# Designing a minibinder for a Pseudomonas ChrR-like cupin

The target is a ChrR-like cupin domain-containing protein from Pseudomonas.

Target sequence: MLSPNSATGCTLFVKLRHLDLADSQRTVVDTRNGPWFPGLMPGLSVMPLSEFDTQHTALVRWAPETRFNSHRHYSGEEIYVLEGVFEDEFGSYPAGTWMRSTHLSTHSPFSNEGCTILVKTGHLPVAESTEALA

Starting binder: GTYTVYLKDGEVYVYRDDDDDDDDKEVRVRVFKDDDDYNLILKLPKGVTVTFPDNAEVIVLDDSNF

Backbone model:
């Protein structure tokens, strides 16, 4: 029985799954001490958090003025904007925005001021094998 | 303050376990439903404890991380 406690205040992202899920054990991941890895493009960093079947959960940090120029969005199911502003050709999504994206969409995501997002995706979006940044 | 979050009959419930009348310690909750899953964002003030069901995935975020 795990009950997170906040000594200075914090934010929790929680997913509650239906009882029929194969993974019925509670998991708690603390993001404060996880390593960051290079992402798919310069200016992107990724903190892997968990894996469940083919789904990866990770934080992705966008440095200011970072752009992802691709005809195809990398595979992703959910995005939640934690900090800053996440942007694409359709609009700007400040912290607090939750969105579901398709992995075959043609998008040009970017972040002028920088942002941090929580993603759930079918492929971990790191540039190489899971080497940590030094 | 102590809160319990649970899922019943496809609905998310947030229950406050104590008699504390202090509104400054209120947990802020946003819920986003996705098929059979519920995604919650909880903002916990200082000194607040929250209990979750056994099948919850919990990611602790530091407001000062970024």
């Amino acid at each position: 029985m795990l009950s997170p406690n906040s000594a200075t205040g914090c934010t929790l992202f929680v997913k509650l799954r239906h009882l029929d899920l194969a993974d019925s054990q509670r998991t708690v991941v603390d993001t404060r001490n996880g390593p960051w890895f290079p992402g798919l493009m310069p200016g992107l960093s990724v903190m892997p958090l968990s894996e469940f079947d083919t789904q990866h959960t990770a934080l992705v940090r966008w440095a200011p003025e970072t752009r992802f120029n691709s005809h195809r969005h990398y595979s992703g199911e959910e995005i939640y904007v934690l900090e800053g502003v996440f942007e694409d050709e359709f609009g700007s999504y400040p912290a607090g925005t939750w969105m579901r994206s398709t992995h075959l969409s043609t998008h040009s995501p970017f972040s002028n001021e920088g942002c941090t997002i929580l993603v759930k995706t079918g492929h971990l979006p790191v540039a190489e094998s899971t080497e940590a940044l030094a | 303050g102590t809160y319990t979050v649970y899922l019943k009959d496809g609905e998310v419930y947030v229950y406050r376990d104590d008699d504390d009348d202090d509104d400054d310690k209120e947990v802020r909750v946003r819920v986003f439903k996705d098929d059979d899953d519920y995604n919650l964002i909880l903002k916990l003030p200082k000194g607040v404890t929250v209990t979750f069901p056994d099948n919850a995935e919990v990611i602790v975020l530091d407001d000062s991380n970024f």

All structures and binding outcomes here are predictions, with no laboratory measurement behind them.

## The binder's strands and adjoining loops

Do V60A and L61M reduce the binder's affinity? V60 rests against target L12 and D30 and pairs its backbone with V29 and T31, while L61 contacts target T11, L59 and L82. Yes, predicted affinity falls sharply. M61 trades target L82 for T31 and L118, and A60 only grazes its neighbours. Losing the backbone pairing at 60 may loosen the whole strand.

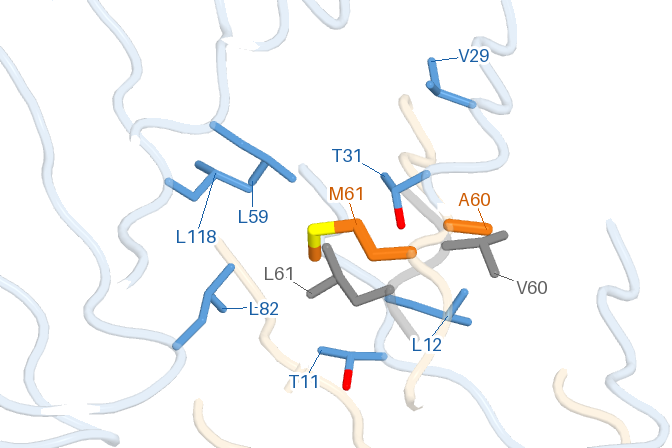
V60A and L61M near target T11, L12 and T31, with old side chains gray, new ones orange and target residues blue. Dashes in these pictures mark polar contacts in a single prediction; the text counts only contacts that most of the models share.

Do N55Y and I59D strengthen the binder's hold? N55 hydrogen-bonds to the backbone of target R17, and I59 sits against target F13, L49 and L118. No, predicted binding gets far weaker, and the binder cannot be placed reliably. Putting a charge in the greasy site at 59 is a plausible cause, though the tyrosine may contribute.

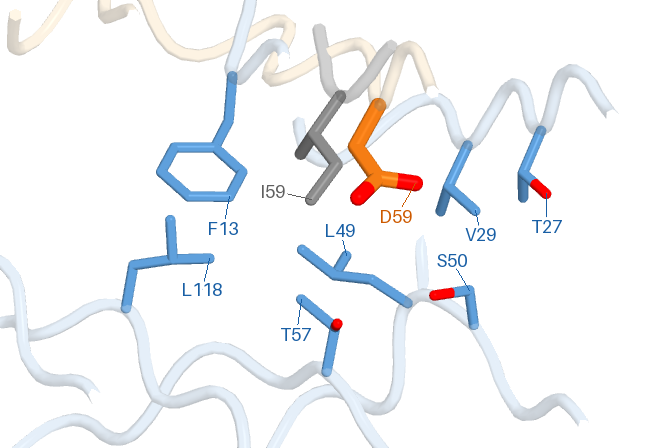
I59D among target F13, L49 and L118.

Is a variant with L42Y and A56E a downgrade? L42 pairs with the backbone of target L12 and touches V14, while A56 pairs with target T27. Yes, it is a large predicted downgrade. The complex is too uncertain to read contacts from, but either larger side chain could crowd the paired strands.

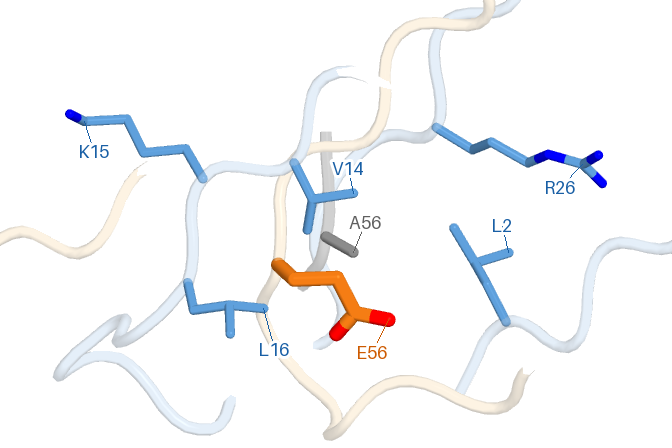
A56E near target V14, L16 and R26.

Should F32S and A56L be kept or cut? F32 lies against target Y80 and W98, and A56 meets the target through its backbone. Cut, as predicted binding worsens greatly. L56 reaches target L16, but S32 hardly meets the aromatic pair, and binder D54 and N55 lose hydrogen bonds. Both the missing ring and added bulk at 56 are suspects.

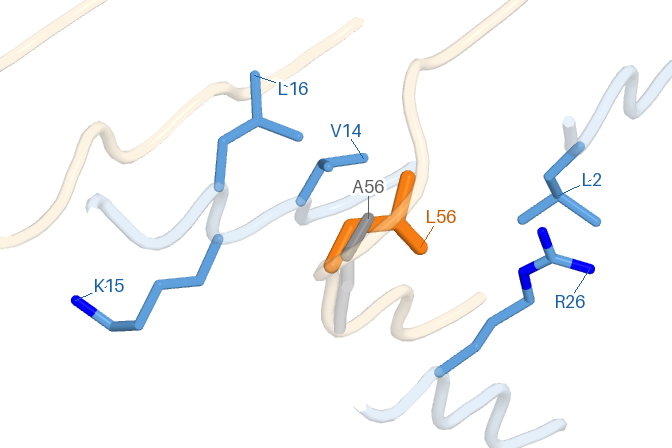
A56L near target L2, L16 and R26.

Is binding lower or higher after N55S and F66Y? N55 touches target R17 and S24, whereas F66 has no lasting contact. Neither, as predicted binding is essentially the same, so the starting design stays. S55 gives up the hydrogen bond, and Y66 reaches target T11 and L82. These changes may be minor, or they may cancel.

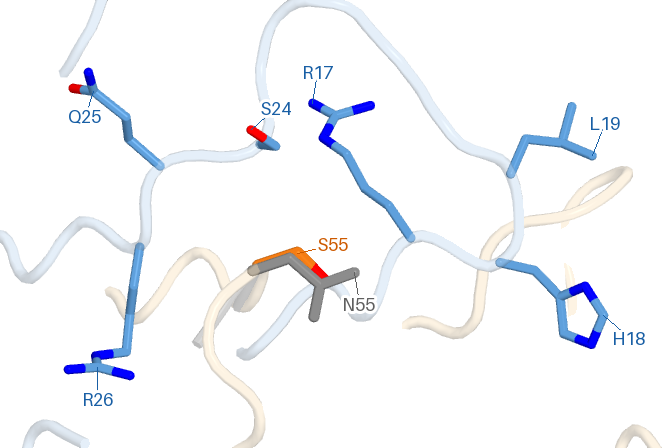
N55S beside target R17 and S24.

Would D37W and N55L be a gain or a loss? D37 touches target R17 and forms a salt bridge with K15, and N55 bonds to the backbone of target R17. They are a large predicted loss, leaving no dependable bound structure. Two hydrophobic side chains probably suit this charged, polar area poorly.

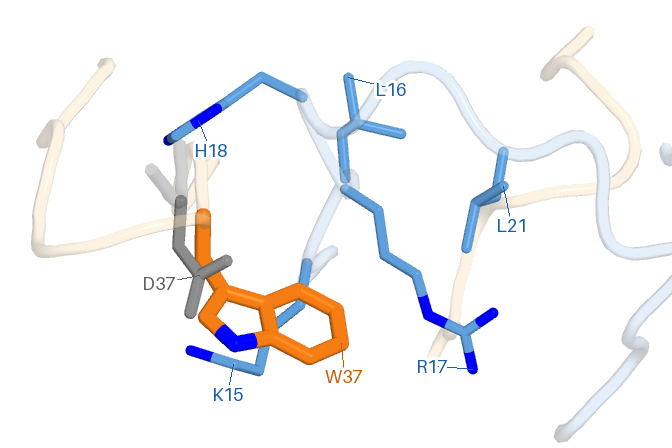
D37W near target K15, R17 and H18.

## Around target W98, K15 and L16

Do N39V and S64H reduce affinity? N39 touches target F13 and hydrogen-bonds to K15, while S64 has no regular partner. No, they raise predicted affinity, and this becomes the best design so far. V39 nestles against target F13, K15 and W98, and H64 reaches target E83. The K15 salt bridge passes from binder D37 to D34. Valine favors strands and plausibly suits this aromatic patch, though either substitution could supply the gain.

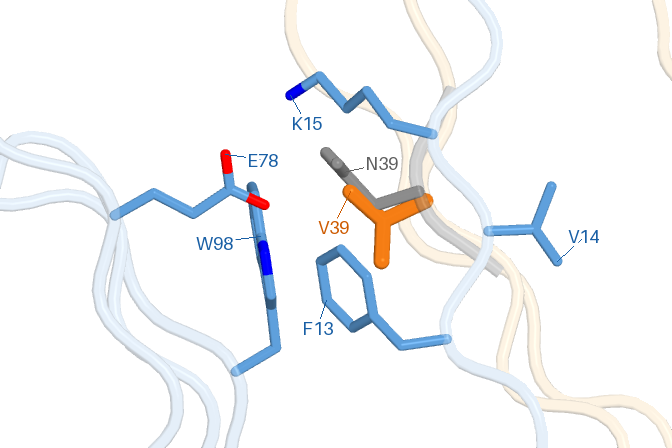
N39V among target F13, K15 and W98.

Do D34V and D63E strengthen the hold? D34 forms salt bridges with target K15 and R100, close to the like-charged E78, and D63 touches target G9 and C10. No, predicted binding gets weaker. V34 still touches target W98 and R100 but cannot pair with a charge, and E63 loses C10. Binder D35 takes up a bridge to R100, apparently without making up the difference.

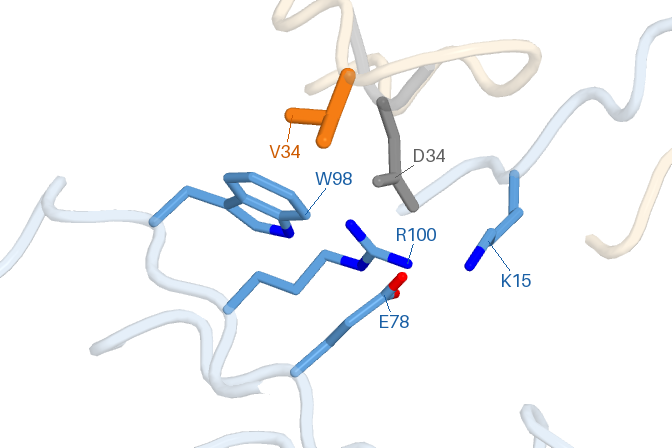
D34V near target K15, E78, W98 and R100.

Are L40T and T51S a downgrade from the best design so far? L40 pairs with target V14 and leans on L16, while T51 just brushes target M1. Yes, they are a predicted downgrade. T40 keeps the backbone pairing but loses L16, and S51 remains peripheral. The smaller, more polar threonine probably leaves that leucine less well covered.

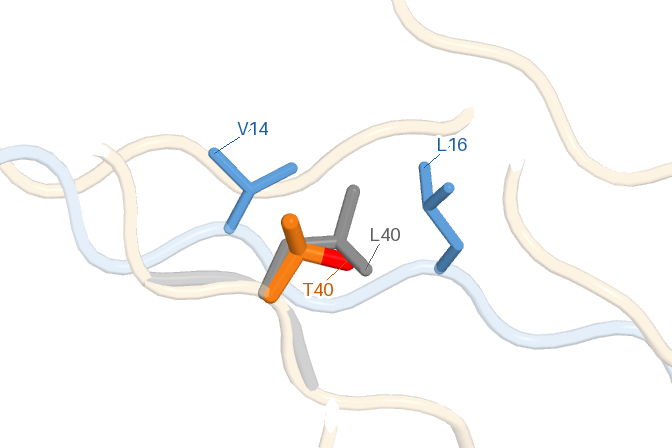
L40T beside target V14 and L16.

## The contacts along the target's N-terminal stretch

What is the call on D36K and D62E: keep, cut or indifferent? D36 touches target H18, and D62 skims target T11, T31 and R32. Indifferent, since predicted binding is flat, and neither is carried forward. K36 still touches H18, and E62 rests against R32. Loop position 36 seems to tolerate a charge reversal, while 62 stays acidic.

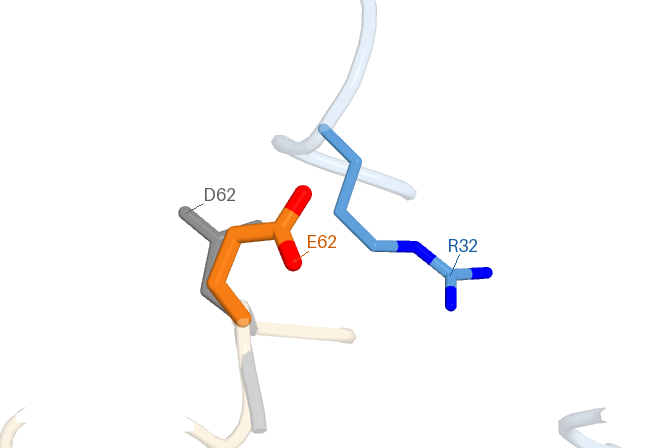
D62E beside target R32.

Is binding lower or higher after L42M and K43Y? L42 pairs with target L12 and touches V14, while K43 only grazes target C10 and T11. Predicted binding is higher, and both join N39V and S64H in the best design so far. M42 keeps the pairing but loses V14, and Y43 makes little contact. Binder V12 and F66 pick up target L16 and T11 respectively, but the contacts offer no clear explanation.

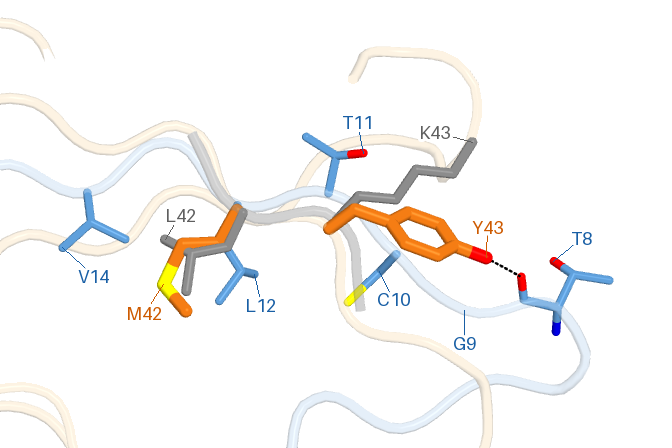
L42M and K43Y along target C10, T11, L12 and V14.

Would V48S and A56E be a gain or a loss? V48 scarcely reaches target N5, and A56 pairs with target T27. They are a large predicted loss. S48 stays marginal, and E56 forms a salt bridge with target R26, but binder D54 loses its backbone bond to that arginine. Every variant enlarging 56 has fared badly, which suggests crowding, although each carries a second substitution.

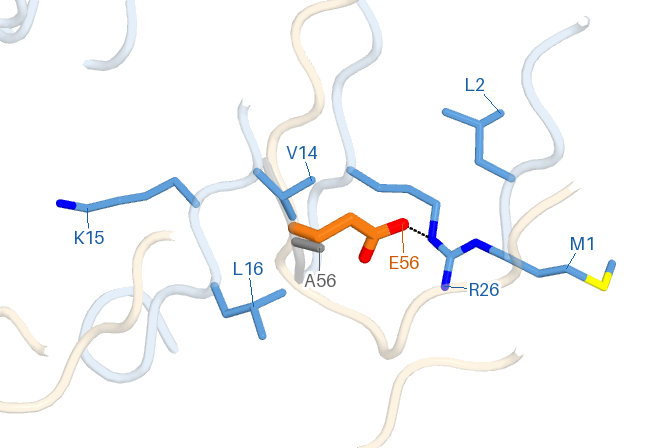
A56E near target L16 and R26.

Do D34V and D63E reduce affinity now that M42 and Y43 are present? D34 still bridges target K15 and R100, and D63 contacts target T8 through T11. Yes, predicted affinity drops again. V34 touches only target W98, and E63 retains just a glancing contact with T11. The repeat suggests that at least one of these aspartates matters, without showing which.

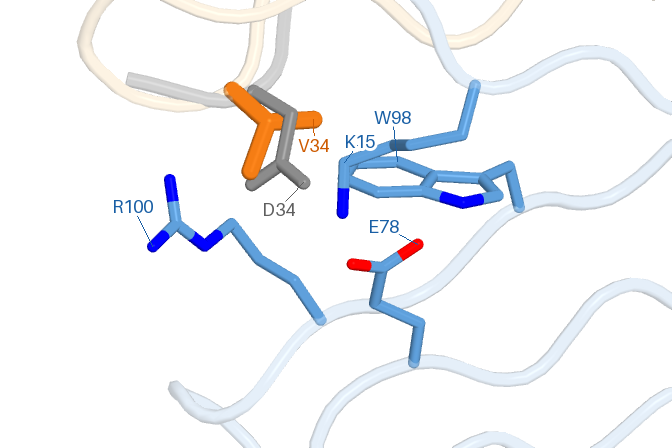
D34V among target K15, W98 and R100.

Do L7F and D62R strengthen the hold? L7 touches target L16, and the backbone of D62 bonds to target T11. No, predicted binding gets far weaker. F7 keeps the L16 contact, while R62 loses its bond and sits near target R61. Repulsion between the arginines would fit the earlier tolerance of glutamate, though the phenylalanine may also cost something.

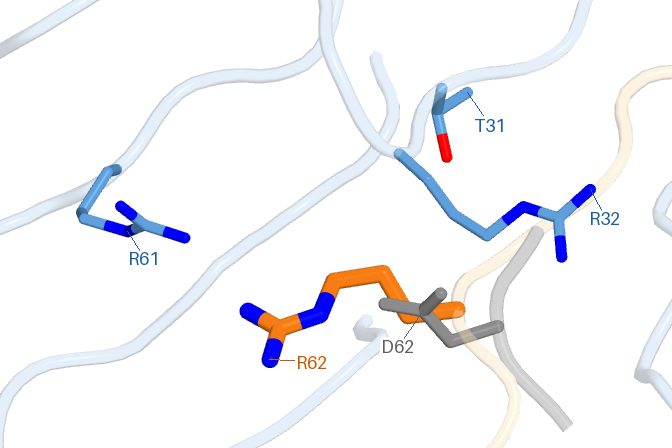
D62R near target R32 and R61.

## The paired strands and their flanks

Is a variant with Y38L and D54H a downgrade? Y38 pairs with the backbone of target L16, and D54 holds target R26 by both a backbone bond and a salt bridge. Yes, it is a predicted downgrade. Both backbone bonds survive, but H54 forms no salt bridge. That lost charge pair is a likely contributor, as may be the contact lost between binder F32 and target Y80.

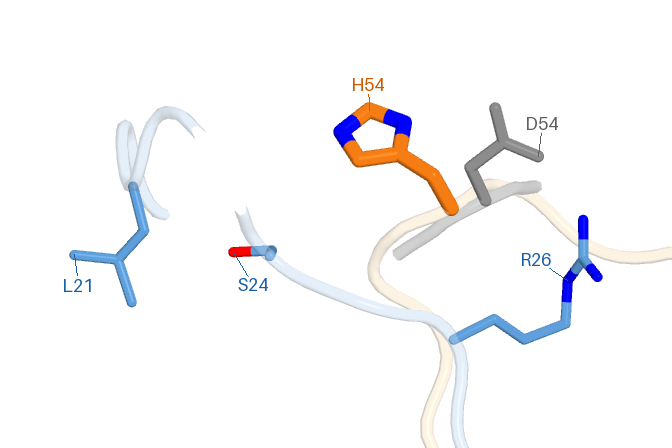
D54H near target S24 and R26.

Should I41K and D62W be kept or cut? I41 sits against target F13 and Y80, and D62 bonds to target T11. Cut, because predicted binding worsens greatly. W62 spreads across target S6, C10, D30 and R32, but K41 leaves the aromatic pair for T11, and binder V39 loses target W98. New contacts at the edge probably cannot repay disruption of the hydrophobic patch.

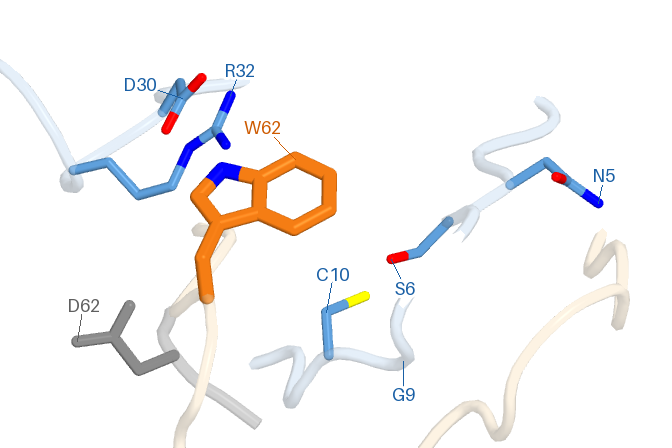
D62W among target S6, C10, D30 and R32.

Is binding lower or higher after M42L and N65V? M42 pairs with target L12, while N65 touches target T11 and hydrogen-bonds to E83. Predicted binding is lower. L42 regains target V14, and V65 touches T11, L82 and E83 without the hydrogen bond. The result fits a preference for methionine at 42, but the lost polar contact could equally explain it.

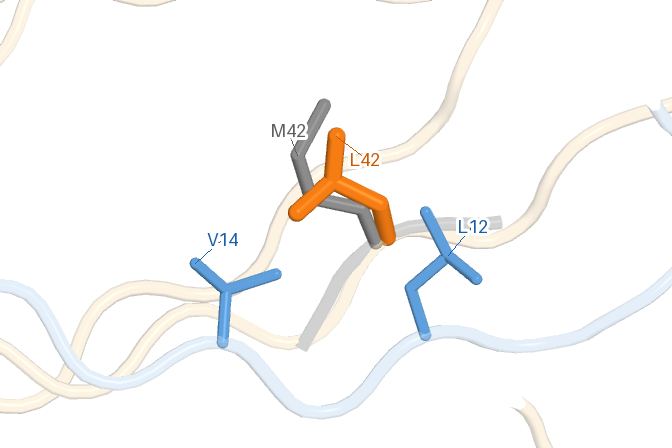
M42L beside target L12 and V14.

Would V48L and E57W be a gain or a loss? V48 lies at the fringe near target N5, while E57 pairs with the backbone of target K15 and forms a salt bridge with K120. They are a large predicted loss. L48 remains marginal, and W57 touches target F13, K15, T27 and T57 but gives up the bridge. A bulky ring probably suits this site less than an acid, though an effect from 48 cannot be excluded.

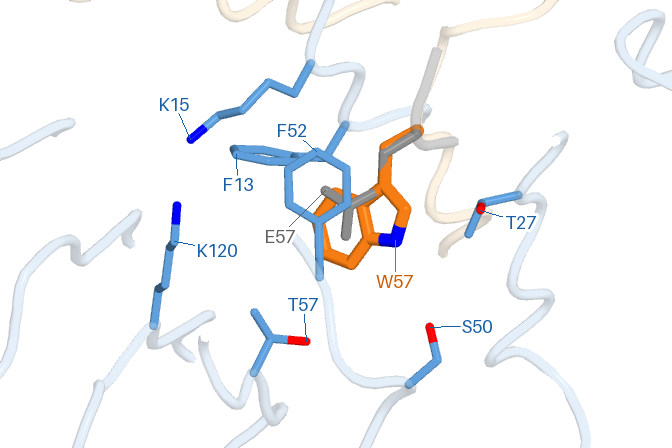
E57W among target F13, K15, T27 and K120.

## The interface as a whole

The best design overall carries N39V, L42M, K43Y and S64H. It is predicted to bind far better than the starting design, with a confidently modelled interface.

Final binder: GTYTVYLKDGEVYVYRDDDDDDDDKEVRVRVFKDDDDYVLIMYLPKGVTVTFPDNAEVIVLDDHNF

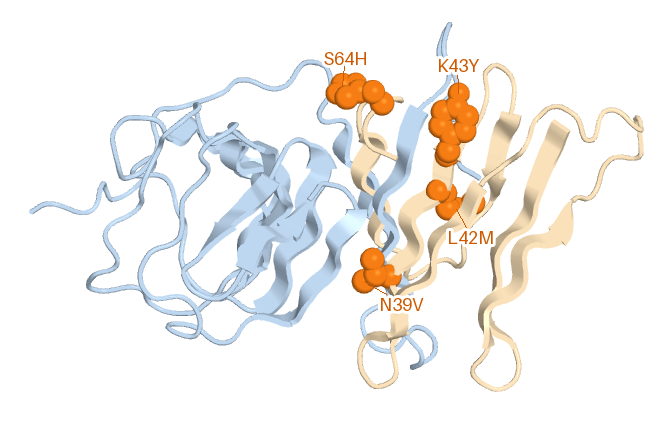
The final complex, with the target pale blue, the binder pale orange and side chains that differ from the start as orange spheres.

What does this target want from a binder? The predictions favor two strands that pair with its backbone. Binder residues 38 to 44 run along target C10 to L16, and residues 56 to 61 lie between target T11 to K15 and T27 to T31.

Because substitutions come in pairs, the preferences at single positions are inferences. The models favor hydrophobic F32, V39 and I41 over the target's F13, Y80 and W98 patch, L40 against target L16, and V58, I59, V60 and L61 along the second pairing strand. They favor acids at 34, 54 and 57, facing target K15 and R100, R26, and K120 respectively, along with a small residue at 56. The pair M42 and Y43 is favored for unclear reasons, and polar H64 and N65 can bond to target E83.

The predictions argue against charges at 41 or 59, shrinking 32, 40 or 60, bulk at 56 or 57, and arginine at 62. Extra contacts do not by themselves improve predicted binding when they come at the expense of backbone pairing, hydrophobic packing or a salt bridge.